# Fitting a nanobody around an exposed phenylalanine

Let's begin with a phenylalanine, the only aromatic residue in our site. It sits on a helix among methionines, beside a stretch of strands, in the nascent polypeptide-associated complex protein from Candidatus Thermoplasmatota. Our binder is a nanobody, and every structure and binding effect here is computed, not measured.

Here is the target: MLPMMPGKMNGRQLAQMMKRFGINVKNIDNVEKVIIQTDTKEYVFDSAEVTLMEAQGQKTFQIIGEPSIKNRGGEKEDTMNEDIKLVMEQTGKSEAEARAALTQTNGDIAEAILKLSEK

And here is the starting nanobody: QVQLQESGGGLVQAGGSLRLSCAASGRTSGLFLMGWFRQAPGKEREFVTAIGLLLGSKNYADSVKGRFTISRDNAKNTAYLQMNSLKPEDTAVYYCAGVRLVPSGGEPAEMYWGQGTQVTVSS

The two are predicted to dock like this:
């Protein structure tokens, strides 16, 4: 057989290498979303091609696609951001004002809203 | 597609040494194995050695263990085959091979071949 057709010549030699290394590979079909969250960032793949490789007791996922990347805070900051949004929605005040009120009331949402609603 | 460029073949006396190189280029994301097969005249292409690119594990055919060493330079996408204590029986065309994970519903991996390099070991 001529080795003139690379990439499409799967066969006995491929199977031999996979067996020698104890490697199993499969595509994961119908992937709708992949999300990778770190303490500071979130990577979201709304369309990705995912392949699972198992070798020597290890699982490896190859993800091919273009992620959207968002900044995120730690868990405390995420909770604080939700509280700030609630205060802003209830009072019509700016993010800075809402944040300051939550800080002054030690995270008490009701007191922060009351404080910003005072005349 | 992956392109594999081979070099380093030639003529050598029995007991001598040669070093083969294989540089991968093109769509190298997902490449997870590199290695060599060889084919002597009138024989089937046979496995020689390969290296896993994630964990660095190495595998050798019994006929070359202790004489051949495979390695890789990850920064250059290049594999190297050091062949020592060469025997006339090692005479063959040596083909670099690479295996890549492919993103499709068909076969999840594809094998790519270099053009081959002649190694001739004279008595």
């Amino acid at each position: 057989m001529l080795p003139m057709m690379p990439g499409k010549m799967n066969g006995r030699q491929l199977a031999q290498m996979m067996k020698r290394f104890g490697i199993n590979v499969k595509n994961i079909d119908n992937v709708e979303k992949v999300i990778i969250q770190t303490d500071t960032k979130e990577y979201v793949f709304d369309s990705a091609e995912v392949t699972l490789m198992e070798a020597q007791g290890q699982k490896t996922f190859q993800i091919i696609g273009e992620p959207s990347i968002k900044n995120r805070g730690g868990e405390k900051e995420d909770t604080m951001n939700e509280d700030i949004k609630l205060v802003m929605e209830q009072t019509g005040k700016s993010e800075a004002e809402a944040r300051a009120a939550l800080t002054q009331t030690n995270g008490d949402i009701a007191e922060a809203i009351l404080k910003l609603s005072e005349k | 597609q992956v392109q594999l460029q081979e070099s380093g073949g030639g003529l050598v006396q029995a007991g001598g040494s040669l070093r083969l190189s294989c540089a991968a280029s093109g769509r190298t994301s997902g490449l997870f194995l590199m290695g060599w097969f060889r084919q002597a005249p009138g024989k089937e292409r046979e496995f020689v050695t390969a290296i896993g690119l994630l964990l660095g594990s190495k595998n050798y055919a019994d006929s070359v263990k202790g004489r051949f060493t495979i390695s890789r330079d990850n920064a250059k996408n290049t594999a190297y085959l050091q062949m020592n204590s060469l025997k006339p029986e090692d005479t063959a065309v040596y083909y670099c091979a690479g295996v890549r994970l492919v993103p499709s519903g068909g076969e999840p991996a594809e094998m790519y071949w270099g053009q081959g390099t002649q190694v001739t070991v004279s008595s």

Numbering runs sequentially along each chain, rather than by an antibody scheme. Substitutions are always in the binder, whose variable loops are CDR1, CDR2 and CDR3. We compare each variant with the parent sequence, meaning the best design so far.

## 1. G105R

First comes G105R, and the resulting binder is predicted to bind about as tightly as the parent sequence. In CDR3, Gly105 only brushes the target's Asn27, and arginine finds no lasting partner. We keep glycine.

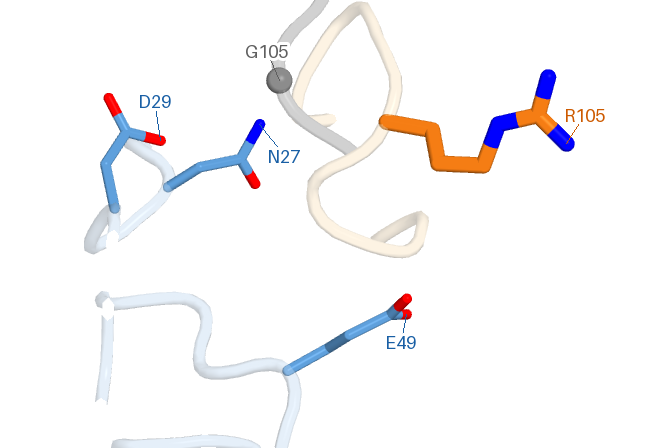
G105R near target Asn27, Asp29 and Glu49, with the old side chain gray, the new one orange and target residues blue. Each close-up shows one of several predicted models, with close polar atoms joined by dashes; a bond that most other predictions lack is treated as absent in the text.

## 2. G52L

Should G52L be adopted, the target is expected to be held more tightly. Glycine at this CDR2 position hardly reaches the target's Phe21, whereas leucine lies against it. Covering that oily ring plausibly explains the gain. Binder Ser57 also gains a hydrogen bond to target Gln56, while binder Leu54 leaves target Met53. This becomes the parent sequence.

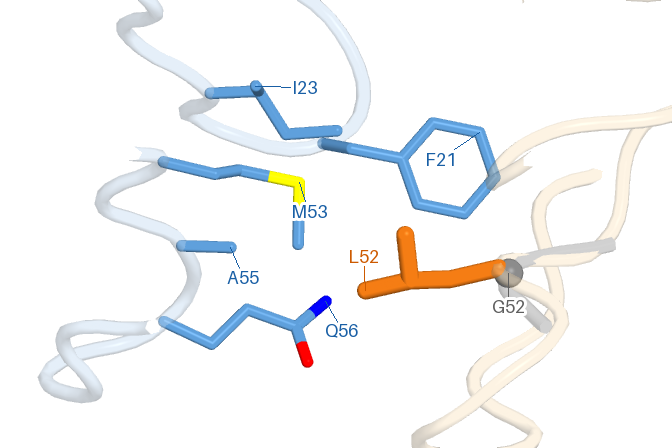
G52L with target Phe21, Ile23, Met53 and Gln56.

## 3. G105S

In the G105S variant, the binder's predicted hold is essentially unchanged. Serine, like glycine, just grazes target Asn27. Elsewhere, binder Glu110 forms a salt bridge with target Lys8, and binder Met111 makes a backbone hydrogen bond with target Met9, without evident benefit. Glycine stays.

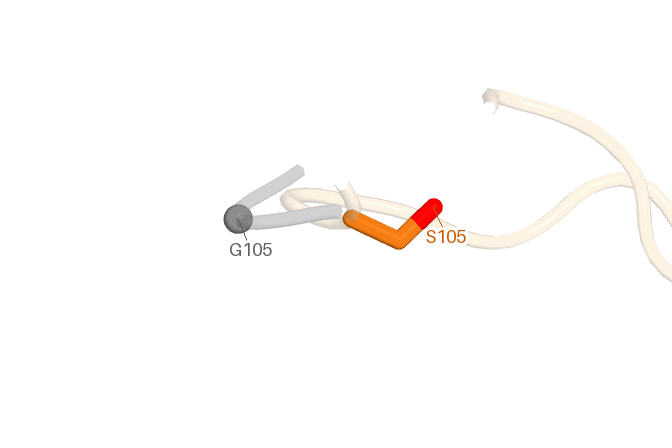
G105S, with no target residue close enough to be drawn.

## 4. S29F and P103G

With S29F and P103G applied, predicted binding is enhanced. In CDR1, serine scarcely meets target Gln62, while phenylalanine rests against both Gln62 and Ile64. In CDR3, glycine gives up proline's close contact with target Glu49, and neighbouring Ser104 gains a backbone hydrogen bond to target Asn27. Better coverage of the strands or a more flexible loop could be responsible. We carry both forward.

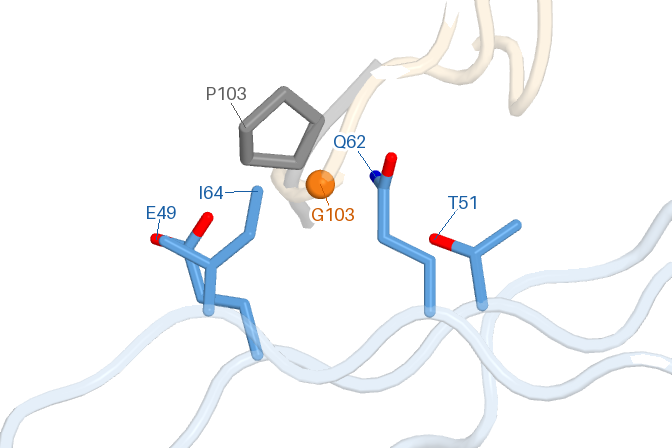
P103G with target Glu49, Thr51, Gln62 and Ile64.

## 5. G30S and L101N

Next we evaluate G30S with L101N, and the model gives a far looser binder than the parent sequence. Position 30 in CDR1 remains marginal to the interface. In CDR3, Leu101 lies against target Val25 and Gln62; asparagine hydrogen-bonds to Gln62 and meets Thr51, but abandons Val25. Binder Phe29 also loses target Gln62. A polar amide may suit this partly oily surface poorly, though the serine could contribute. We keep neither.

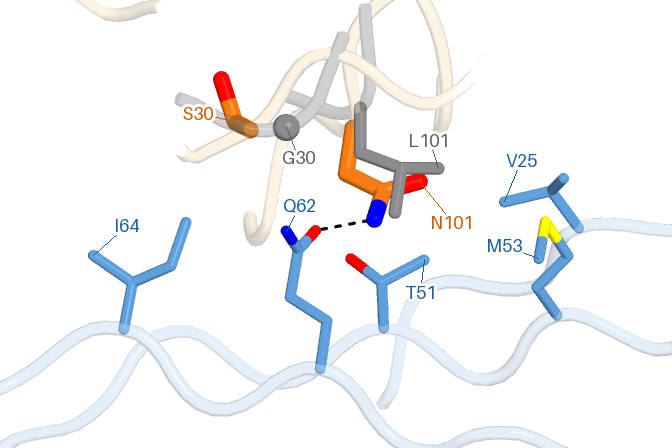
L101N and G30S with target Val25, Thr51, Met53 and Gln62.

## 6. K58T

Should we adopt K58T, the target is predicted to be held about equally tightly. Lysine and threonine at this CDR2 position both merely skim target Phe21, so there seems little to gain or lose. Lysine remains.

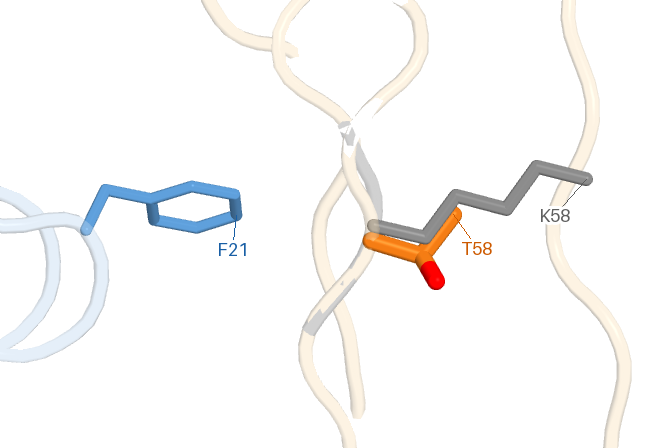
K58T beside target Phe21.

## 7. L54S, S104D and M111L

In the variant with L54S, S104D and M111L, the computed hold is stronger. Position 54 in CDR2 has no steady partner before or after. In CDR3, Asp104 only grazes target Glu49, and the backbone hydrogen bond to target Asn27 passes to binder Gly105.

Met111 touches target Gln13, Leu14 and Met17 and bonds to the backbone of Met9; leucine instead settles against Asn10, Gln13 and Leu14. Binder Val99 picks up target Met17, and binder Trp113 hydrogen-bonds to target Asn10. The fit along the helix may improve, but we cannot credit any one substitution. All three enter the parent sequence.

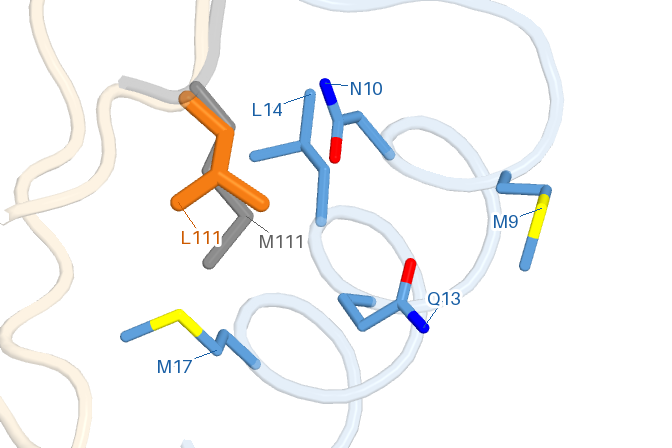
M111L with target Asn10, Gln13, Leu14 and Met17.

## 8. E110S

With E110S applied, modelled binding is roughly maintained. In the parent sequence this CDR3 glutamate has no stable partner, and serine only brushes target Gly7. Its charge appears dispensable, but we leave it in place.

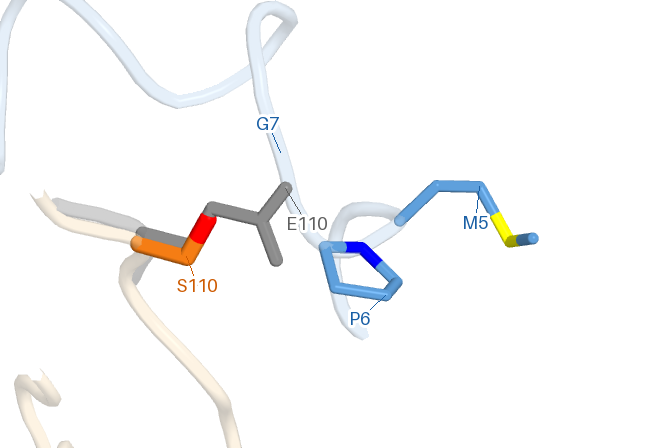
E110S near target Met5, Pro6 and Gly7.

## 9. F32R and L33Y

Now take F32R with L33Y, which yields a much looser predicted binder. In CDR1, Phe32 normally covers target Met18, Ile23 and Met53, and Leu33 covers Met17, Phe21 and Ile23. The variant cannot be placed reliably, so we have no new contacts to read. Charge and a larger, hydroxyl-bearing ring probably sit badly in so hydrophobic a patch. Both are dropped.

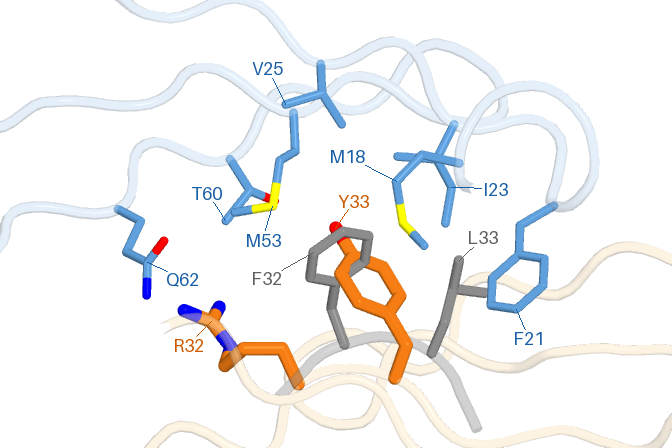
L33Y and F32R with target Met18, Phe21, Ile23 and Met53.

## 10. F29L and P108T

Should F29L and P108T be adopted, we expect the target to be held more weakly. Leucine loses phenylalanine's contact with target Gln62, perhaps for lack of reach. Threonine keeps proline's contacts with target Val25 and Lys26, but may brace CDR3 less well; binder Gly106 loses its backbone hydrogen bond to target Asn27. The parent sequence stands.

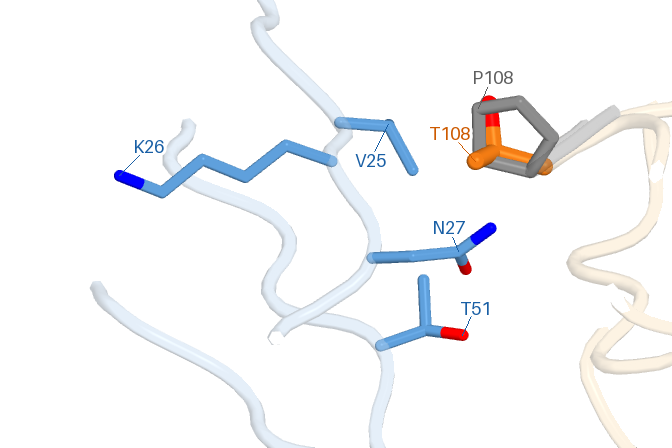
P108T with target Val25, Lys26 and Asn27.

## 11. N59G, G106N and P108L

In the variant with N59G, G106N and P108L, the predicted hold is far weaker. In CDR2, Asn59 ordinarily hydrogen-bonds to target Arg20, including its backbone, and leans on Phe21. Binder Gly106 and Pro108 hold CDR3 against the target from Val25 to Asn27. No trustworthy arrangement emerges for the variant, possibly because both regions are disturbed together. We retain none of these.

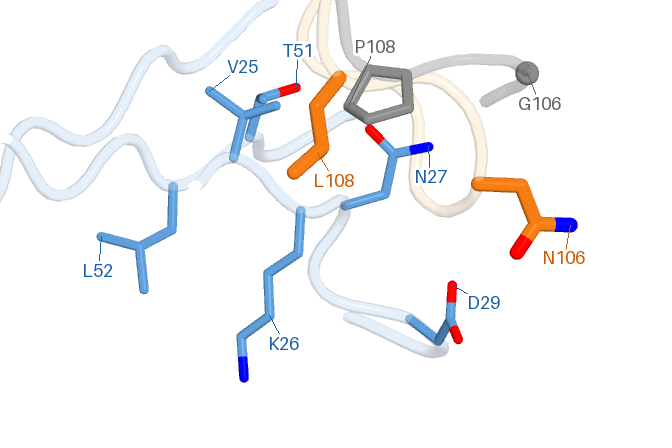
P108L and G106N, laid onto the parent sequence's pose, with target Val25, Lys26 and Asn27.

## 12. K58M, A109M and L111Q

With K58M, A109M and L111Q applied, predicted binding is sharply reduced. Position 58 still only skims target Phe21. In CDR3, methionine reaches target Met18 and Val25, which alanine hardly touches. Gln111 bonds to the backbone of target Met9 and keeps Leu14, but lets go of Asn10 and Gln13.

Binder Leu33 also loses target Ile23, and binder Val99 loses target Met17. Extra bulk at 109 or polarity at 111 may unsettle the hydrophobic core of the interface. We discard this variant.

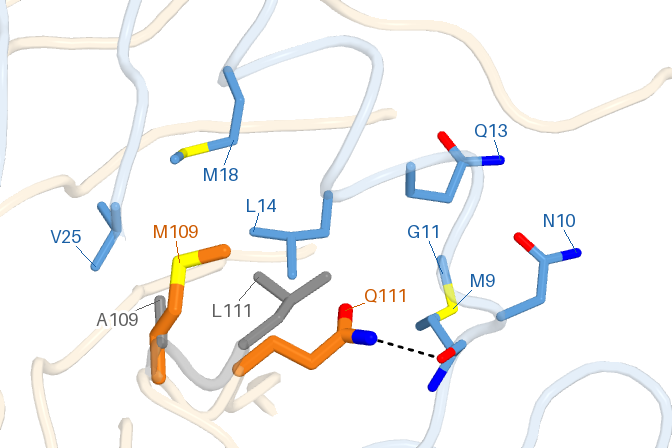
L111Q and A109M with target Met9, Leu14, Met18 and Val25.

## 13. N59S

Here we test N59S alone, and the binder is predicted to be about as tight as the parent sequence. Serine loses the hydrogen bond to the backbone of target Arg20, yet still bonds to that residue and touches Phe21. A small polar group apparently suffices. Asparagine stays.

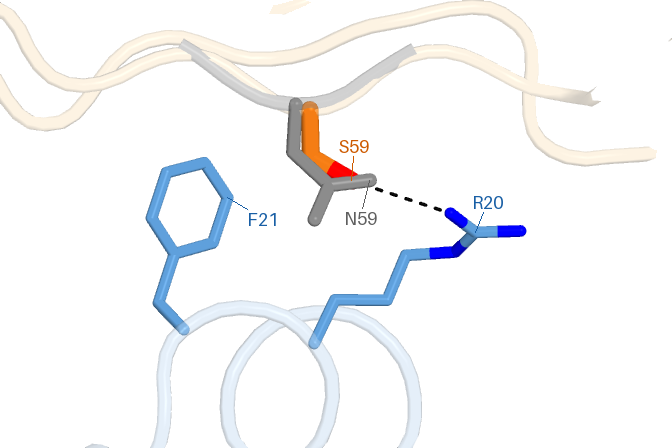
N59S with target Arg20 and Phe21.

## 14. F29L, L52S and L101F

Should F29L, L52S and L101F be adopted, the model has the target held much more weakly. Leu29 again misses target Gln62. Ser52 still touches target Phe21, though with less nonpolar surface than leucine. Phe101 keeps target Val25, Met53 and Gln62 and adds Thr51, while binder Gly105 loses its bond to target Asn27. Poorer coverage or crowding by the new ring might explain the result. None is kept.

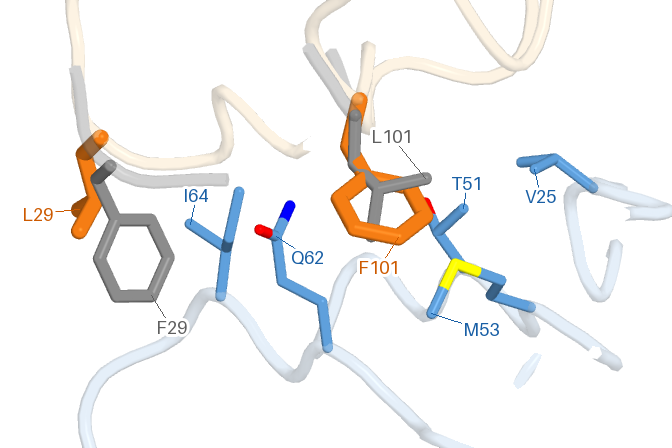
L101F and F29L with target Val25, Thr51, Met53 and Gln62.

## 15. G103R and A109L

In the variant with G103R and A109L, the computed hold is weaker. Both replace small CDR3 residues that make only glancing contact. Arginine forms a salt bridge with target Glu49 and hydrogen bonds with Asn27 and Thr51, and leucine meets target Leu14, Met18 and Val25.

But notice the cost: binder Phe29, Leu33 and Leu101 lose target Gln62, Ile23 and Val25, respectively. The larger side chains may prop the surfaces apart. We stay with the parent sequence.

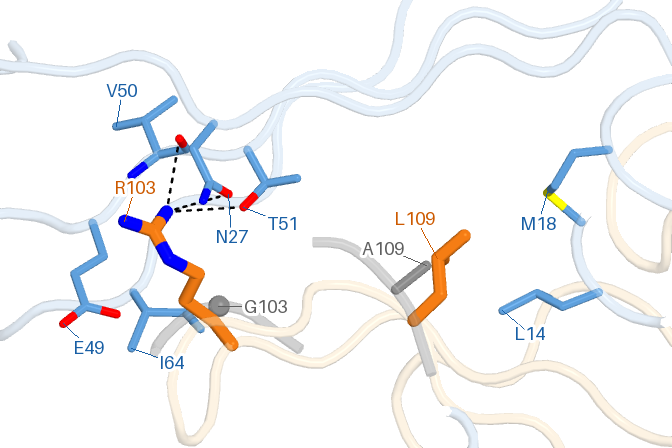
G103R and A109L with target Leu14, Met18, Asn27, Glu49 and Thr51.

## 16. L33V, N59V and V99M

With L33V, N59V and V99M applied, predicted binding falls steeply. Valine shortens the side chain facing target Met17, Phe21 and Ile23, and at 59 it cannot hydrogen-bond to target Arg20. Methionine lengthens the CDR3 residue that meets target Leu14 and Met17. The variant's placement is too uncertain to show contacts, but it suggests that hydrophobicity alone is not enough. These are set aside.

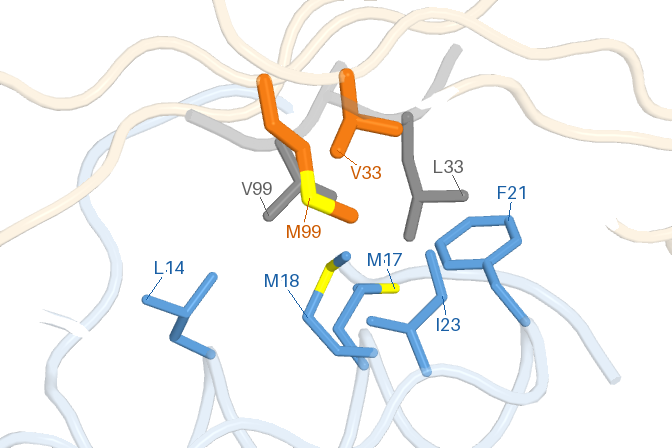
V99M and L33V with target Leu14, Met17, Phe21 and Ile23.

## 17. F32N, N59F and Y112S

We turn to F32N, N59F and Y112S, which give a far looser predicted binder than the parent sequence. The nanobody shifts on the target. Asn32 keeps target Met53 but loses Met18 and Ile23, while Phe59 leaves target Arg20 and Phe21 for Gln56. Position 112 in CDR3 has no steady contact either way. Mismatched chemistry at 32 and 59 plausibly drives the shift, and we keep none of these.

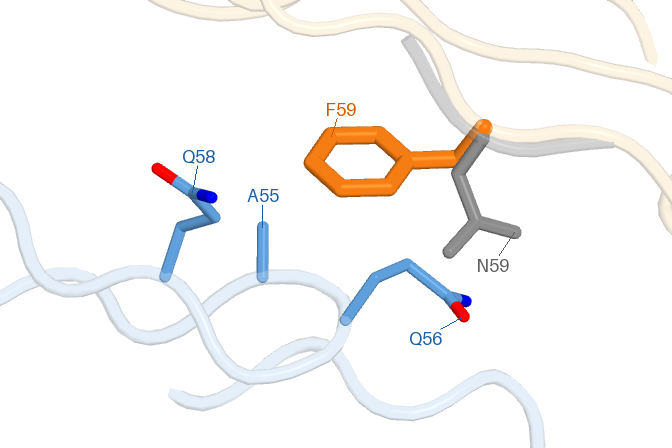
N59F, with the old binder laid onto the new pose, near target Ala55, Gln56 and Gln58.

## What this target wants

The best design is variant 7, carrying S29F, G52L, L54S, P103G, S104D and M111L. It is predicted to bind far better than the start, with moderate confidence in the modelled interface.

Here is its sequence: QVQLQESGGGLVQAGGSLRLSCAASGRTFGLFLMGWFRQAPGKEREFVTAILLSLGSKNYADSVKGRFTISRDNAKNTAYLQMNSLKPEDTAVYYCAGVRLVGDGGEPAELYWGQGTQVTVSS

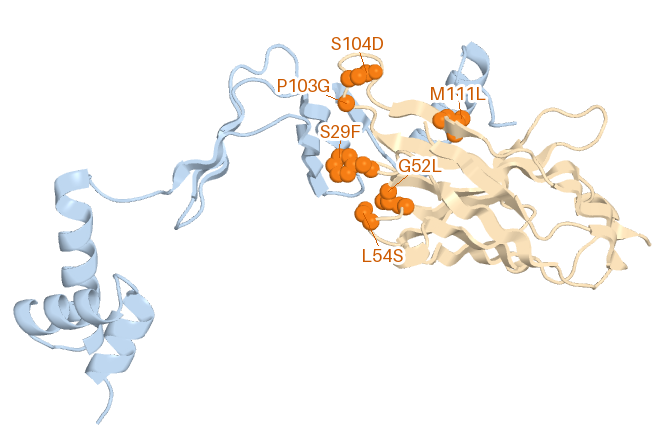
The final complex, with the target pale blue, the binder pale orange and side chains that differ from the start as orange spheres.

The predictions favor a fitted hydrophobic cover for the target's Met17, Met18, Phe21 and Ile23, built from binder Phe32, Leu33 and Leu52, with framework Phe37 and Phe47 alongside. Leucine at 52 has the clearest support, because it is tested alone. Binder Val99 and Leu111 continue along the helix, while Phe29, Leu101 and Pro108 cover the strands around target Val25 and Gln62.

At the edges, the predictions favor a small hydrogen-bonding residue at binder position 59, asparagine or serine, facing target Arg20, and a CDR3 backbone that reaches target Asn27. Binder positions 58, 105 and 110 tolerate the single substitutions tried.

They disfavor polar replacements at binder positions 32, 101 and 111, and added bulk at 103 and 109, although this evidence comes from combined substitutions. In these models, even an attractive new salt bridge does not pay when the established packing is lost with it.